Interviewer: The target is a DUF1573 domain-containing protein from Cytophagales, and its site consists mostly of strands and loops.

Target: MKQVMKKSLIAVLCSLCTVSFAQQKQPFSTCSAAFIDSKMIVNLFQPTGQCRLSPKASGELTVKTIALSSTESKPLNKIPFTVAIRDKATNTLHMYSRKPMCQIPVQRVLANCKKGDNIVLLTVSNRYALPHNEILVK

Starting nanobody: QVQLVESGGGLVQPGGSLRLSCAASGFNISEDMMIWVRQAPGKGPEWIAYIYYFYIWYRDDSTKGRFTISRDNAKNTLYLQMTSLKPEDTALYYCARDPSIEEPNDYRGPGTQVTVSS

In silico complex, binder last:
Amino acid sequence: MKQVMKKSLIAVLCSLCTVSFAQQKQPFSTCSAAFIDSKMIVNLFQPTGQCRLSPKASGELTVKTIALSSTESKPLNKIPFTVAIRDKATNTLHMYSRKPMCQIPVQRVLANCKKGDNIVLLTVSNRYALPHNEILVK
Amino acid sequence: QVQLVESGGGLVQPGGSLRLSCAASGFNISEDMMIWVRQAPGKGPEWIAYIYYFYIWYRDDSTKGRFTISRDNAKNTLYLQMTSLKPEDTALYYCARDPSIEEPNDYRGPGTQVTVSS
């Protein structure tokens, strides 16, 4: 199942960095990433990066905006998100909660997951791209 | 008192188009995952599309490219635009508010019948 247009456009916007004389890093400041405590979940902040978690993982799950520059990627601010679980067997989404949140103990989400399920993070504003929004439960 | 009421079904010839509406009351559809589902006689329910905030998911099979989900938040109304209708699209179409793990009860409307035949 694929998200039509909106998710694909958001992912493309994150990968389409504007280049200008002098600076041009404005588009990178609109991207976001998922964290457990202070650690970014994606193994590499690149289009091919992967997010994986053990079912025994613990800590505070957040989504934060990222400032990108030629030398670093820097977390800035928490933003609201919701959590769904994509069931491996049926490929269907099951919302964890309808109301947006700024953080959640990841253990609560993982308690509802089976091996091979994906934790799906959904931002509630299209101002922020979240290119690595699916986390495989290994 | 959550309520969903579908309309816009009817009899249509193959190749035709219909726009289904789902008027919601008692909750705000802009903030919930909403689904169009259909059920043909003698078959189980078959989801068609989900919408949540700016995210849209379509089932990737016989309805692909022919059906479009949308909503009007000001009217609290969900839509399903159907084009290029085929006899196999004959079914009861209903909208639903998807349950969540924290709120497992679902809510659905009574549905609107779509019949595609010559």

How do they meet?

Designer: The nanobody's CDR2 lies against target Thr82 and Leu122 to Asn126, while CDR3 follows target Met95 to Arg98. Numbering is sequential along each chain. All structures and binding effects here are computed, not measured.

Interviewer: What does p.Trp57Leu do in CDR2?

Designer: It is expected to give a weaker binder. Tryptophan rests against target Gln3, Leu93 and Leu122. Leucine may be too small to replace it, though the variant has no reliable pose.

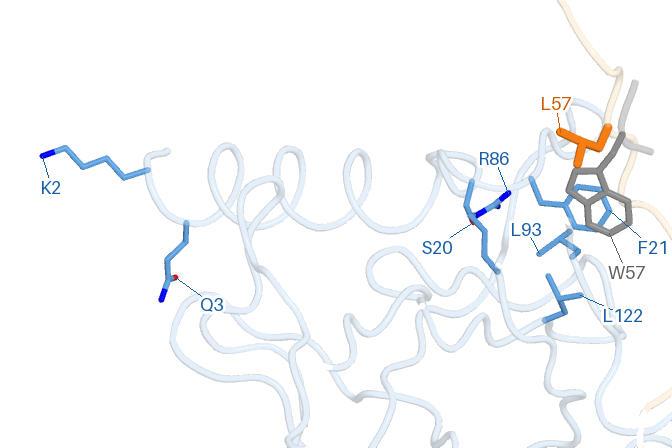
Edit p.Trp57Leu, with the old side chain gray, the new one orange, and target residues including Leu93 and Leu122 blue. These views use one predicted model apiece and draw its polar contacts as dashes; the discussion ignores those that don't recur across predictions.

Interviewer: And p.Asp32Ala + p.Tyr53Trp?

Designer: Again, a weaker binder is expected. Alanine cannot keep CDR1's salt bridge to target Arg98, and tryptophan enlarges the ring beside target Val124. The pose is uncertain, and neither edit can be singled out.

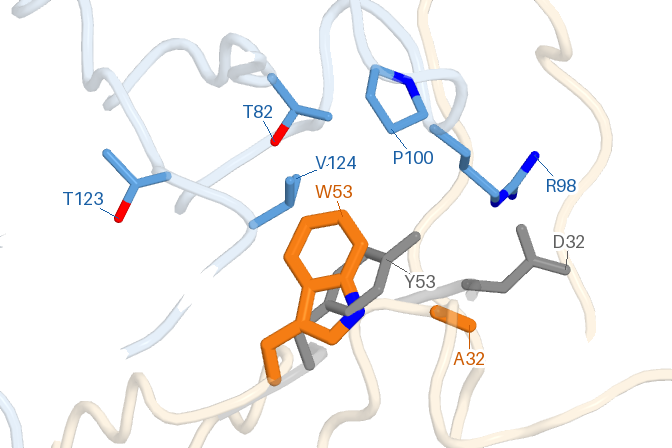
Edits p.Asp32Ala + p.Tyr53Trp with target Arg98 and Val124.

Interviewer: What about p.Pro104Gly in CDR3?

Designer: This is expected to be a much stronger binder and becomes the working design. Neither residue steadily touches the target, but binder Tyr50 gains packing and a hydrogen bond with target Leu93, and binder Tyr55 meets target Phe21. Glycine's flexibility may let the interface settle differently.

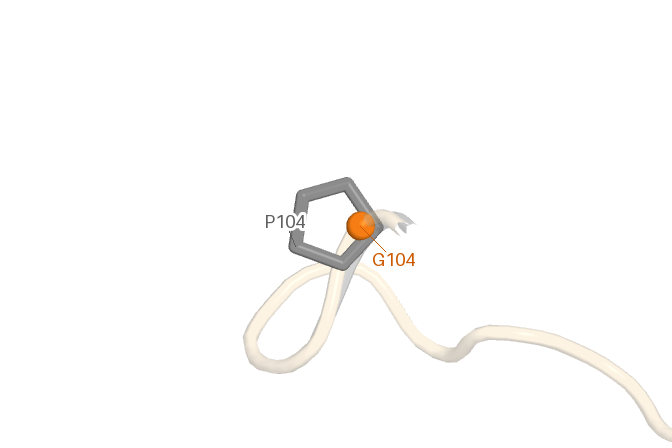
Edit p.Pro104Gly, with no target residue nearby.

Interviewer: Next, p.Phe54Arg in CDR2?

Designer: A stronger binder is expected, so the edit stays. Phenylalanine leans on target Gln24, Ser125 and Asn126. Arginine instead hydrogen-bonds to the backbone of target Thr123, Ser125 and Tyr128, and to that threonine's side chain. Its several donors probably suit this loop's carbonyls, although binder Tyr55 leaves target Phe21.

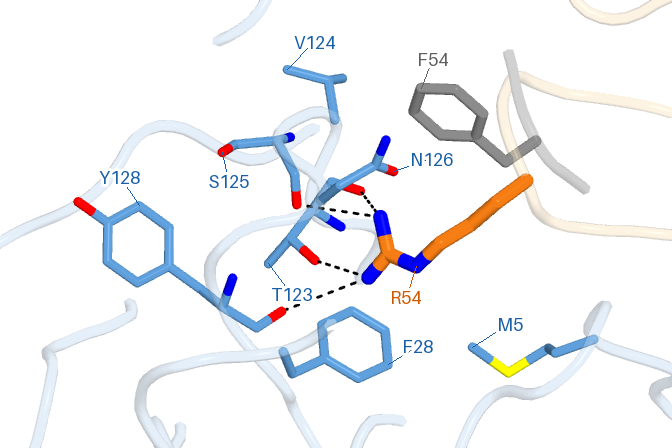
Edit p.Phe54Arg with target Thr123, Ser125 and Tyr128.

Interviewer: How does p.Tyr53Val fare?

Designer: Predicted binding is about the same, and tyrosine stays. Valine only grazes target Val124, where the ring sits snugly, suggesting that this packing contributes little.

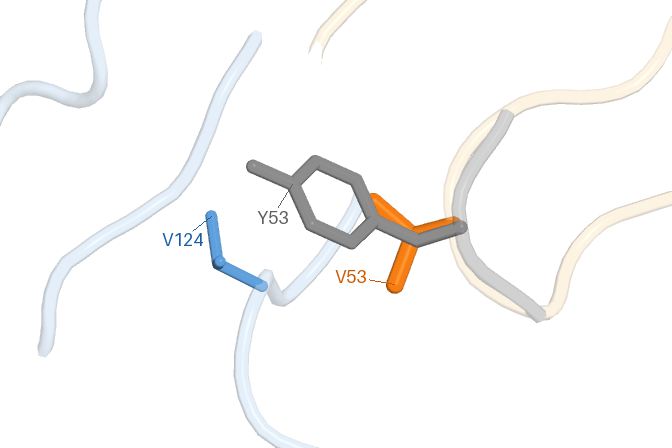
Edit p.Tyr53Val beside target Val124.

Interviewer: And p.Tyr55Leu + p.Pro99Thr?

Designer: The pair is expected to make a much weaker binder, with no dependable pose. Tyrosine contacts target Met5 and Leu122 and hydrogen-bonds to target Thr123, while proline touches target His94. Leucine lacks the hydroxyl, but this step cannot separate the edits.

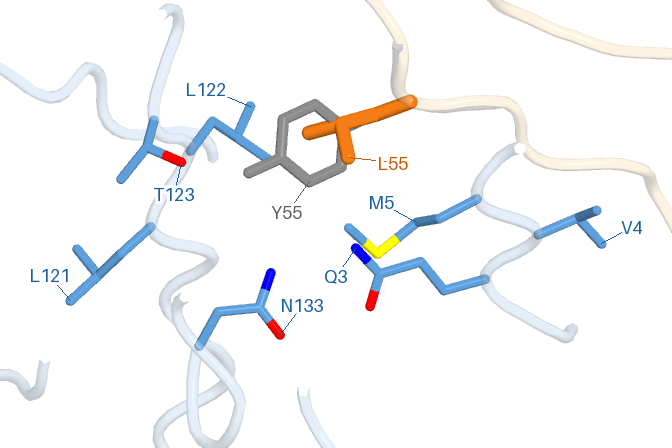
Edit p.Tyr55Leu laid onto the earlier pose, with target Leu122 and Thr123.

Interviewer: What follows from p.Asp98Leu in CDR3?

Designer: It is expected to be a weaker binder. Aspartate hydrogen-bonds to target His94 and the backbone of target Met95. Leucine still touches that methionine, and its backbone bonds to target Arg98, but this apparently cannot repay the lost side-chain bonds.

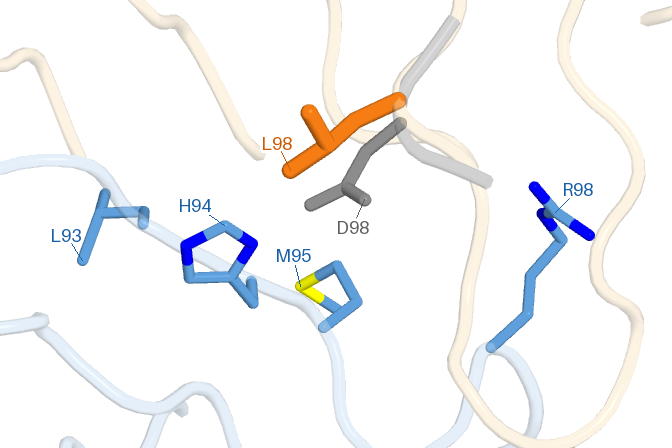
Edit p.Asp98Leu with target His94, Met95 and Arg98.

Interviewer: And p.Trp57Met?

Designer: The expectation is a weaker binder. Methionine keeps target Leu93 and reaches target Phe21, but loses target Gln3 and Leu122. A flexible chain may cover this patch less well than a flat ring.

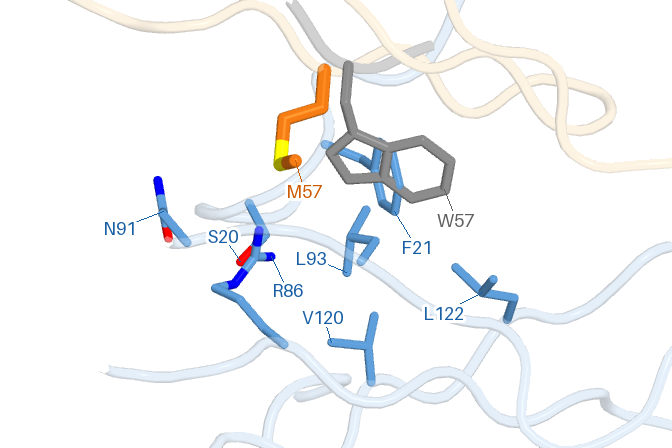
Edit p.Trp57Met with target Phe21, Leu93 and Leu122.

Interviewer: What about p.Tyr52Trp + p.Ile56Leu, both in CDR2?

Designer: A much weaker binder is expected. Tryptophan keeps tyrosine's packing but loses its hydrogen bond to target Thr82, while leucine loses isoleucine's backbone pairing with target Val4. Binder Glu103 also gives up its salt bridge to target Arg98. Either edit could be responsible.

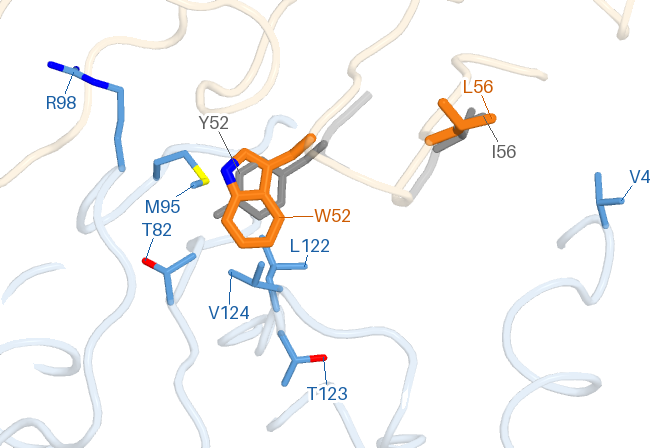
Edits p.Tyr52Trp + p.Ile56Leu with target Val4, Thr82 and Met95.

Interviewer: And p.Trp57Tyr + p.Pro99Gly?

Designer: Together they are expected to yield a stronger binder, and both join the working design. Tyrosine keeps only target Leu93 of tryptophan's partners. Glycine gives up proline's contact with target His94 and just brushes target Arg98. These contacts don't explain the gain, and neither edit earns the credit alone.

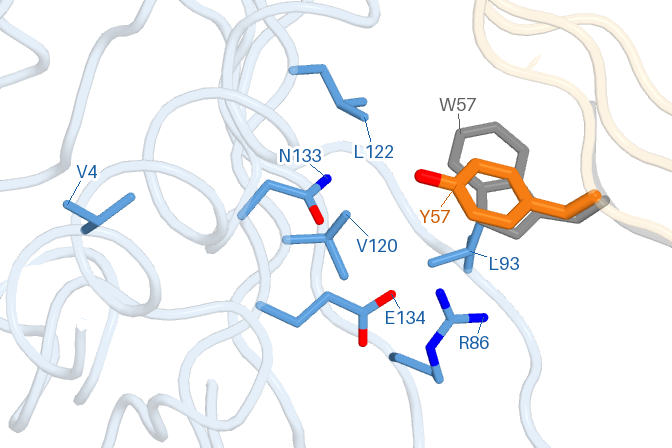
Edit p.Trp57Tyr with target Arg86, Leu93 and Leu122.

Interviewer: From there, p.Tyr57Asn?

Designer: That is expected to be a much weaker binder. Asparagine leaves target Leu93 and hardly reaches target Arg86, while binder Tyr50 loses its hydrogen bond to that leucine's backbone. The ring may support neighbouring contacts as well as its own.

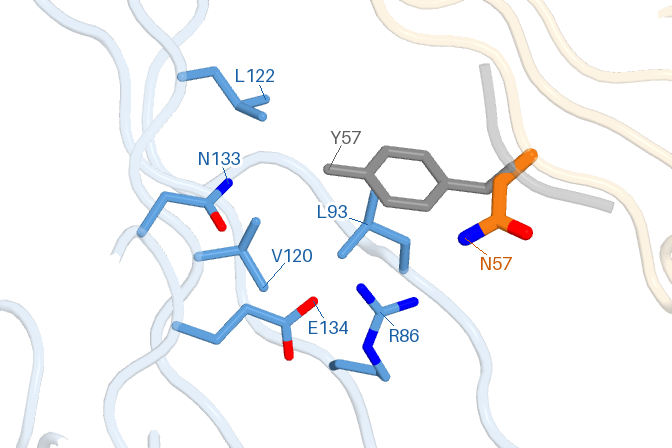
Edit p.Tyr57Asn with target Arg86 and Leu93.

Interviewer: What does p.Asn105Glu do in CDR3?

Designer: Expected binding is essentially unchanged, so the edit is dropped. Neither residue makes a lasting target contact, leaving the new charge without an evident partner.

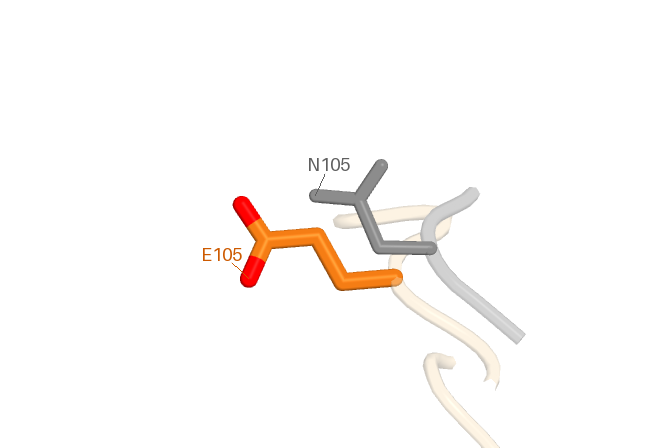
Edit p.Asn105Glu, with no target residue in range.

Interviewer: And p.Tyr52Met?

Designer: A comparable binder is expected, and tyrosine remains. Methionine still nestles against target Thr82 and Leu122, without the hydrogen bond or the contact with target Met95. New packing by binder Met33 and Tyr53 may compensate.

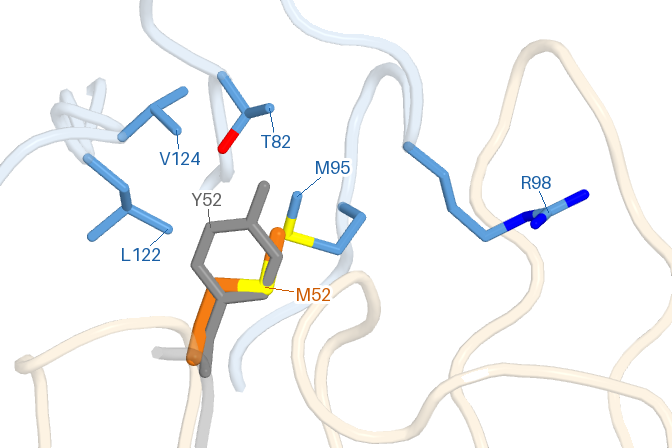
Edit p.Tyr52Met with target Thr82, Met95 and Leu122.

Interviewer: How about p.Tyr57Pro?

Designer: It is expected to be a far weaker binder, and no trustworthy pose emerges. Proline removes the aromatic ring from target Leu93 and may also distort the binder's backbone.

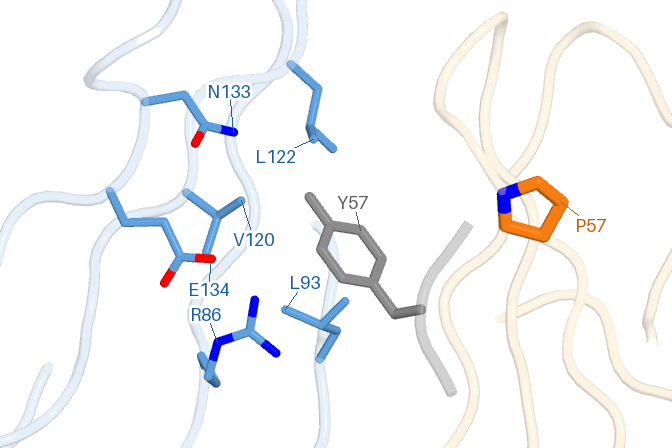
Edit p.Tyr57Pro laid onto the earlier pose, with target Leu93 and Leu122.

Interviewer: And p.Tyr55Leu alone?

Designer: A much weaker binder is expected from this single edit. Tyrosine lies against target Leu122 and Thr123, bonding to the latter's backbone and side chain. Leucine's placement is uncertain, so the loss could reflect the missing ring, the hydroxyl or both.

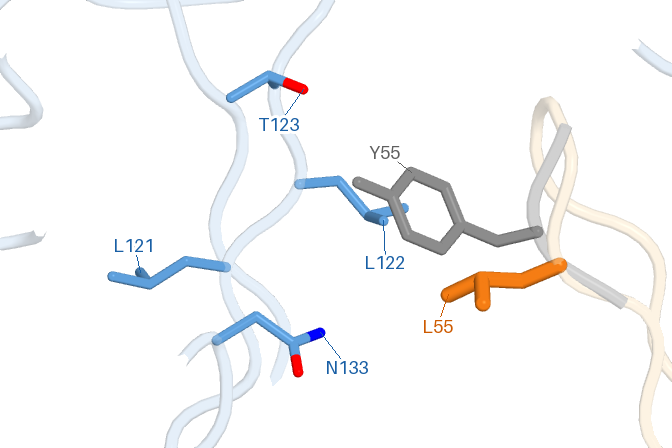
Edit p.Tyr55Leu with target Leu122 and Thr123.

Interviewer: What about p.Tyr52Met + p.Glu103Asp?

Designer: Predicted binding stays about level, and neither is kept. Methionine behaves as before. In CDR3, the shorter aspartate trades glutamate's salt bridge with target Arg98 for a hydrogen bond to its backbone, so that bridge seems replaceable.

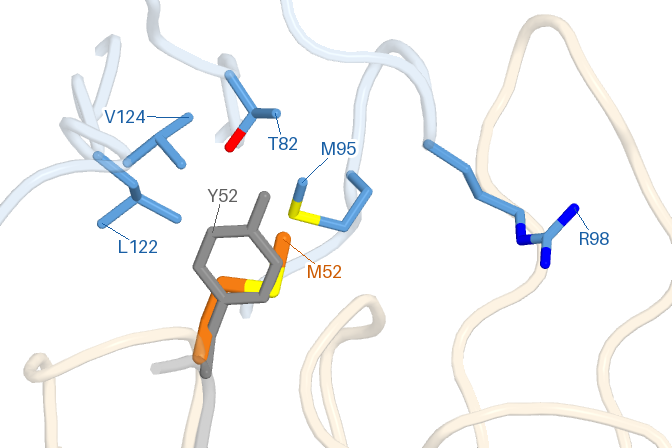
Edit p.Tyr52Met with target Thr82, Arg98 and Leu122.

Interviewer: And p.Ser100Met in CDR3?

Designer: This is expected to be a much weaker binder. Serine fits against target Met95 and Ser97, whereas methionine meets target Ser97 and Arg98. Binder Ile101 loses its backbone pairing with target Tyr96, suggesting that the extra bulk displaces the loop.

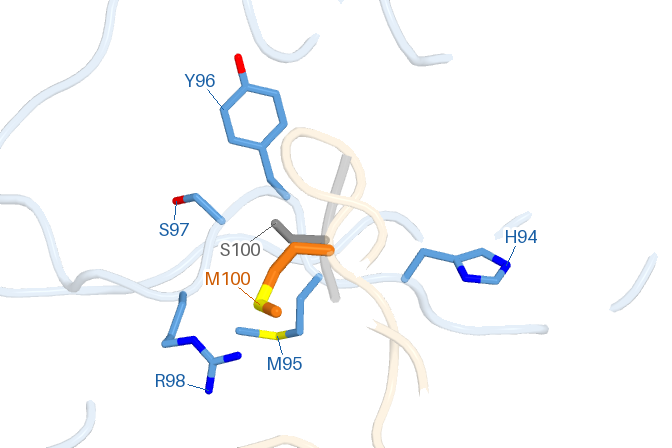
Edit p.Ser100Met with target Met95, Tyr96, Ser97 and Arg98.

Interviewer: What does p.Tyr53Asn give?

Designer: A similar binder is expected, so the working design stands. Packing against target Val124 gives way to hydrogen bonds with target Asn126 and the backbone of target Thr123 and Val124. Binder Arg54 loses its bond to that threonine's backbone, perhaps cancelling any benefit.

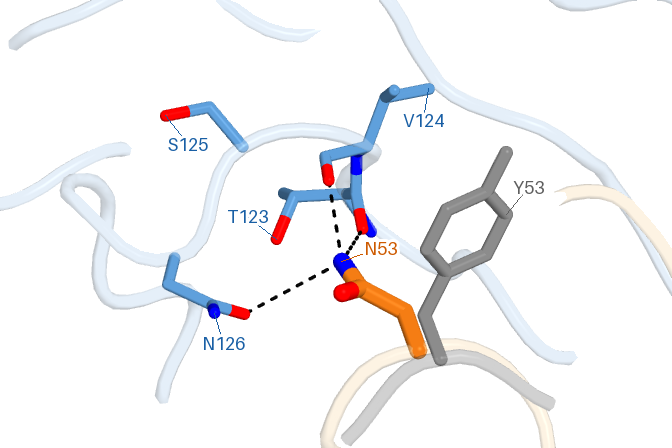
Edit p.Tyr53Asn with target Thr123, Val124 and Asn126.

Interviewer: Which design is best overall?

Designer: The one carrying p.Phe54Arg + p.Trp57Tyr + p.Pro99Gly + p.Pro104Gly. It is expected to be a much stronger binder than the start, and its interface is modelled with confidence.

Final nanobody: QVQLVESGGGLVQPGGSLRLSCAASGFNISEDMMIWVRQAPGKGPEWIAYIYYRYIYYRDDSTKGRFTISRDNAKNTLYLQMTSLKPEDTALYYCARDGSIEEGNDYRGPGTQVTVSS

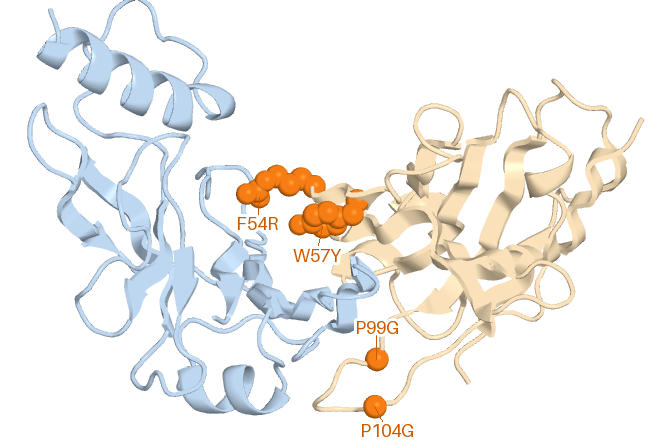
The final complex, with the target pale blue, the binder pale orange and the changed side chains as orange spheres.

Interviewer: What does this target want from a binder?

Designer: In CDR2, the predictions favor arginine at 54 and tyrosine at 55, both hydrogen-bonding around target Thr123. They also favor an aromatic ring at 57, joining binder Tyr50 on target Leu93. Binder position 53 accepts valine or asparagine, and 52 accepts methionine.

In CDR3, they favor aspartate at 98 for target His94, a small residue at 100, and glycine at 104, away from the interface. Glycine at 99 is supported only alongside tyrosine at 57. Binder Ile101 and Glu102 pair with the target's backbone around Tyr96, though neither is varied.

The predictions argue against nonaromatic residues at binder position 57, leucine at 55 or 98, and bulk at 100.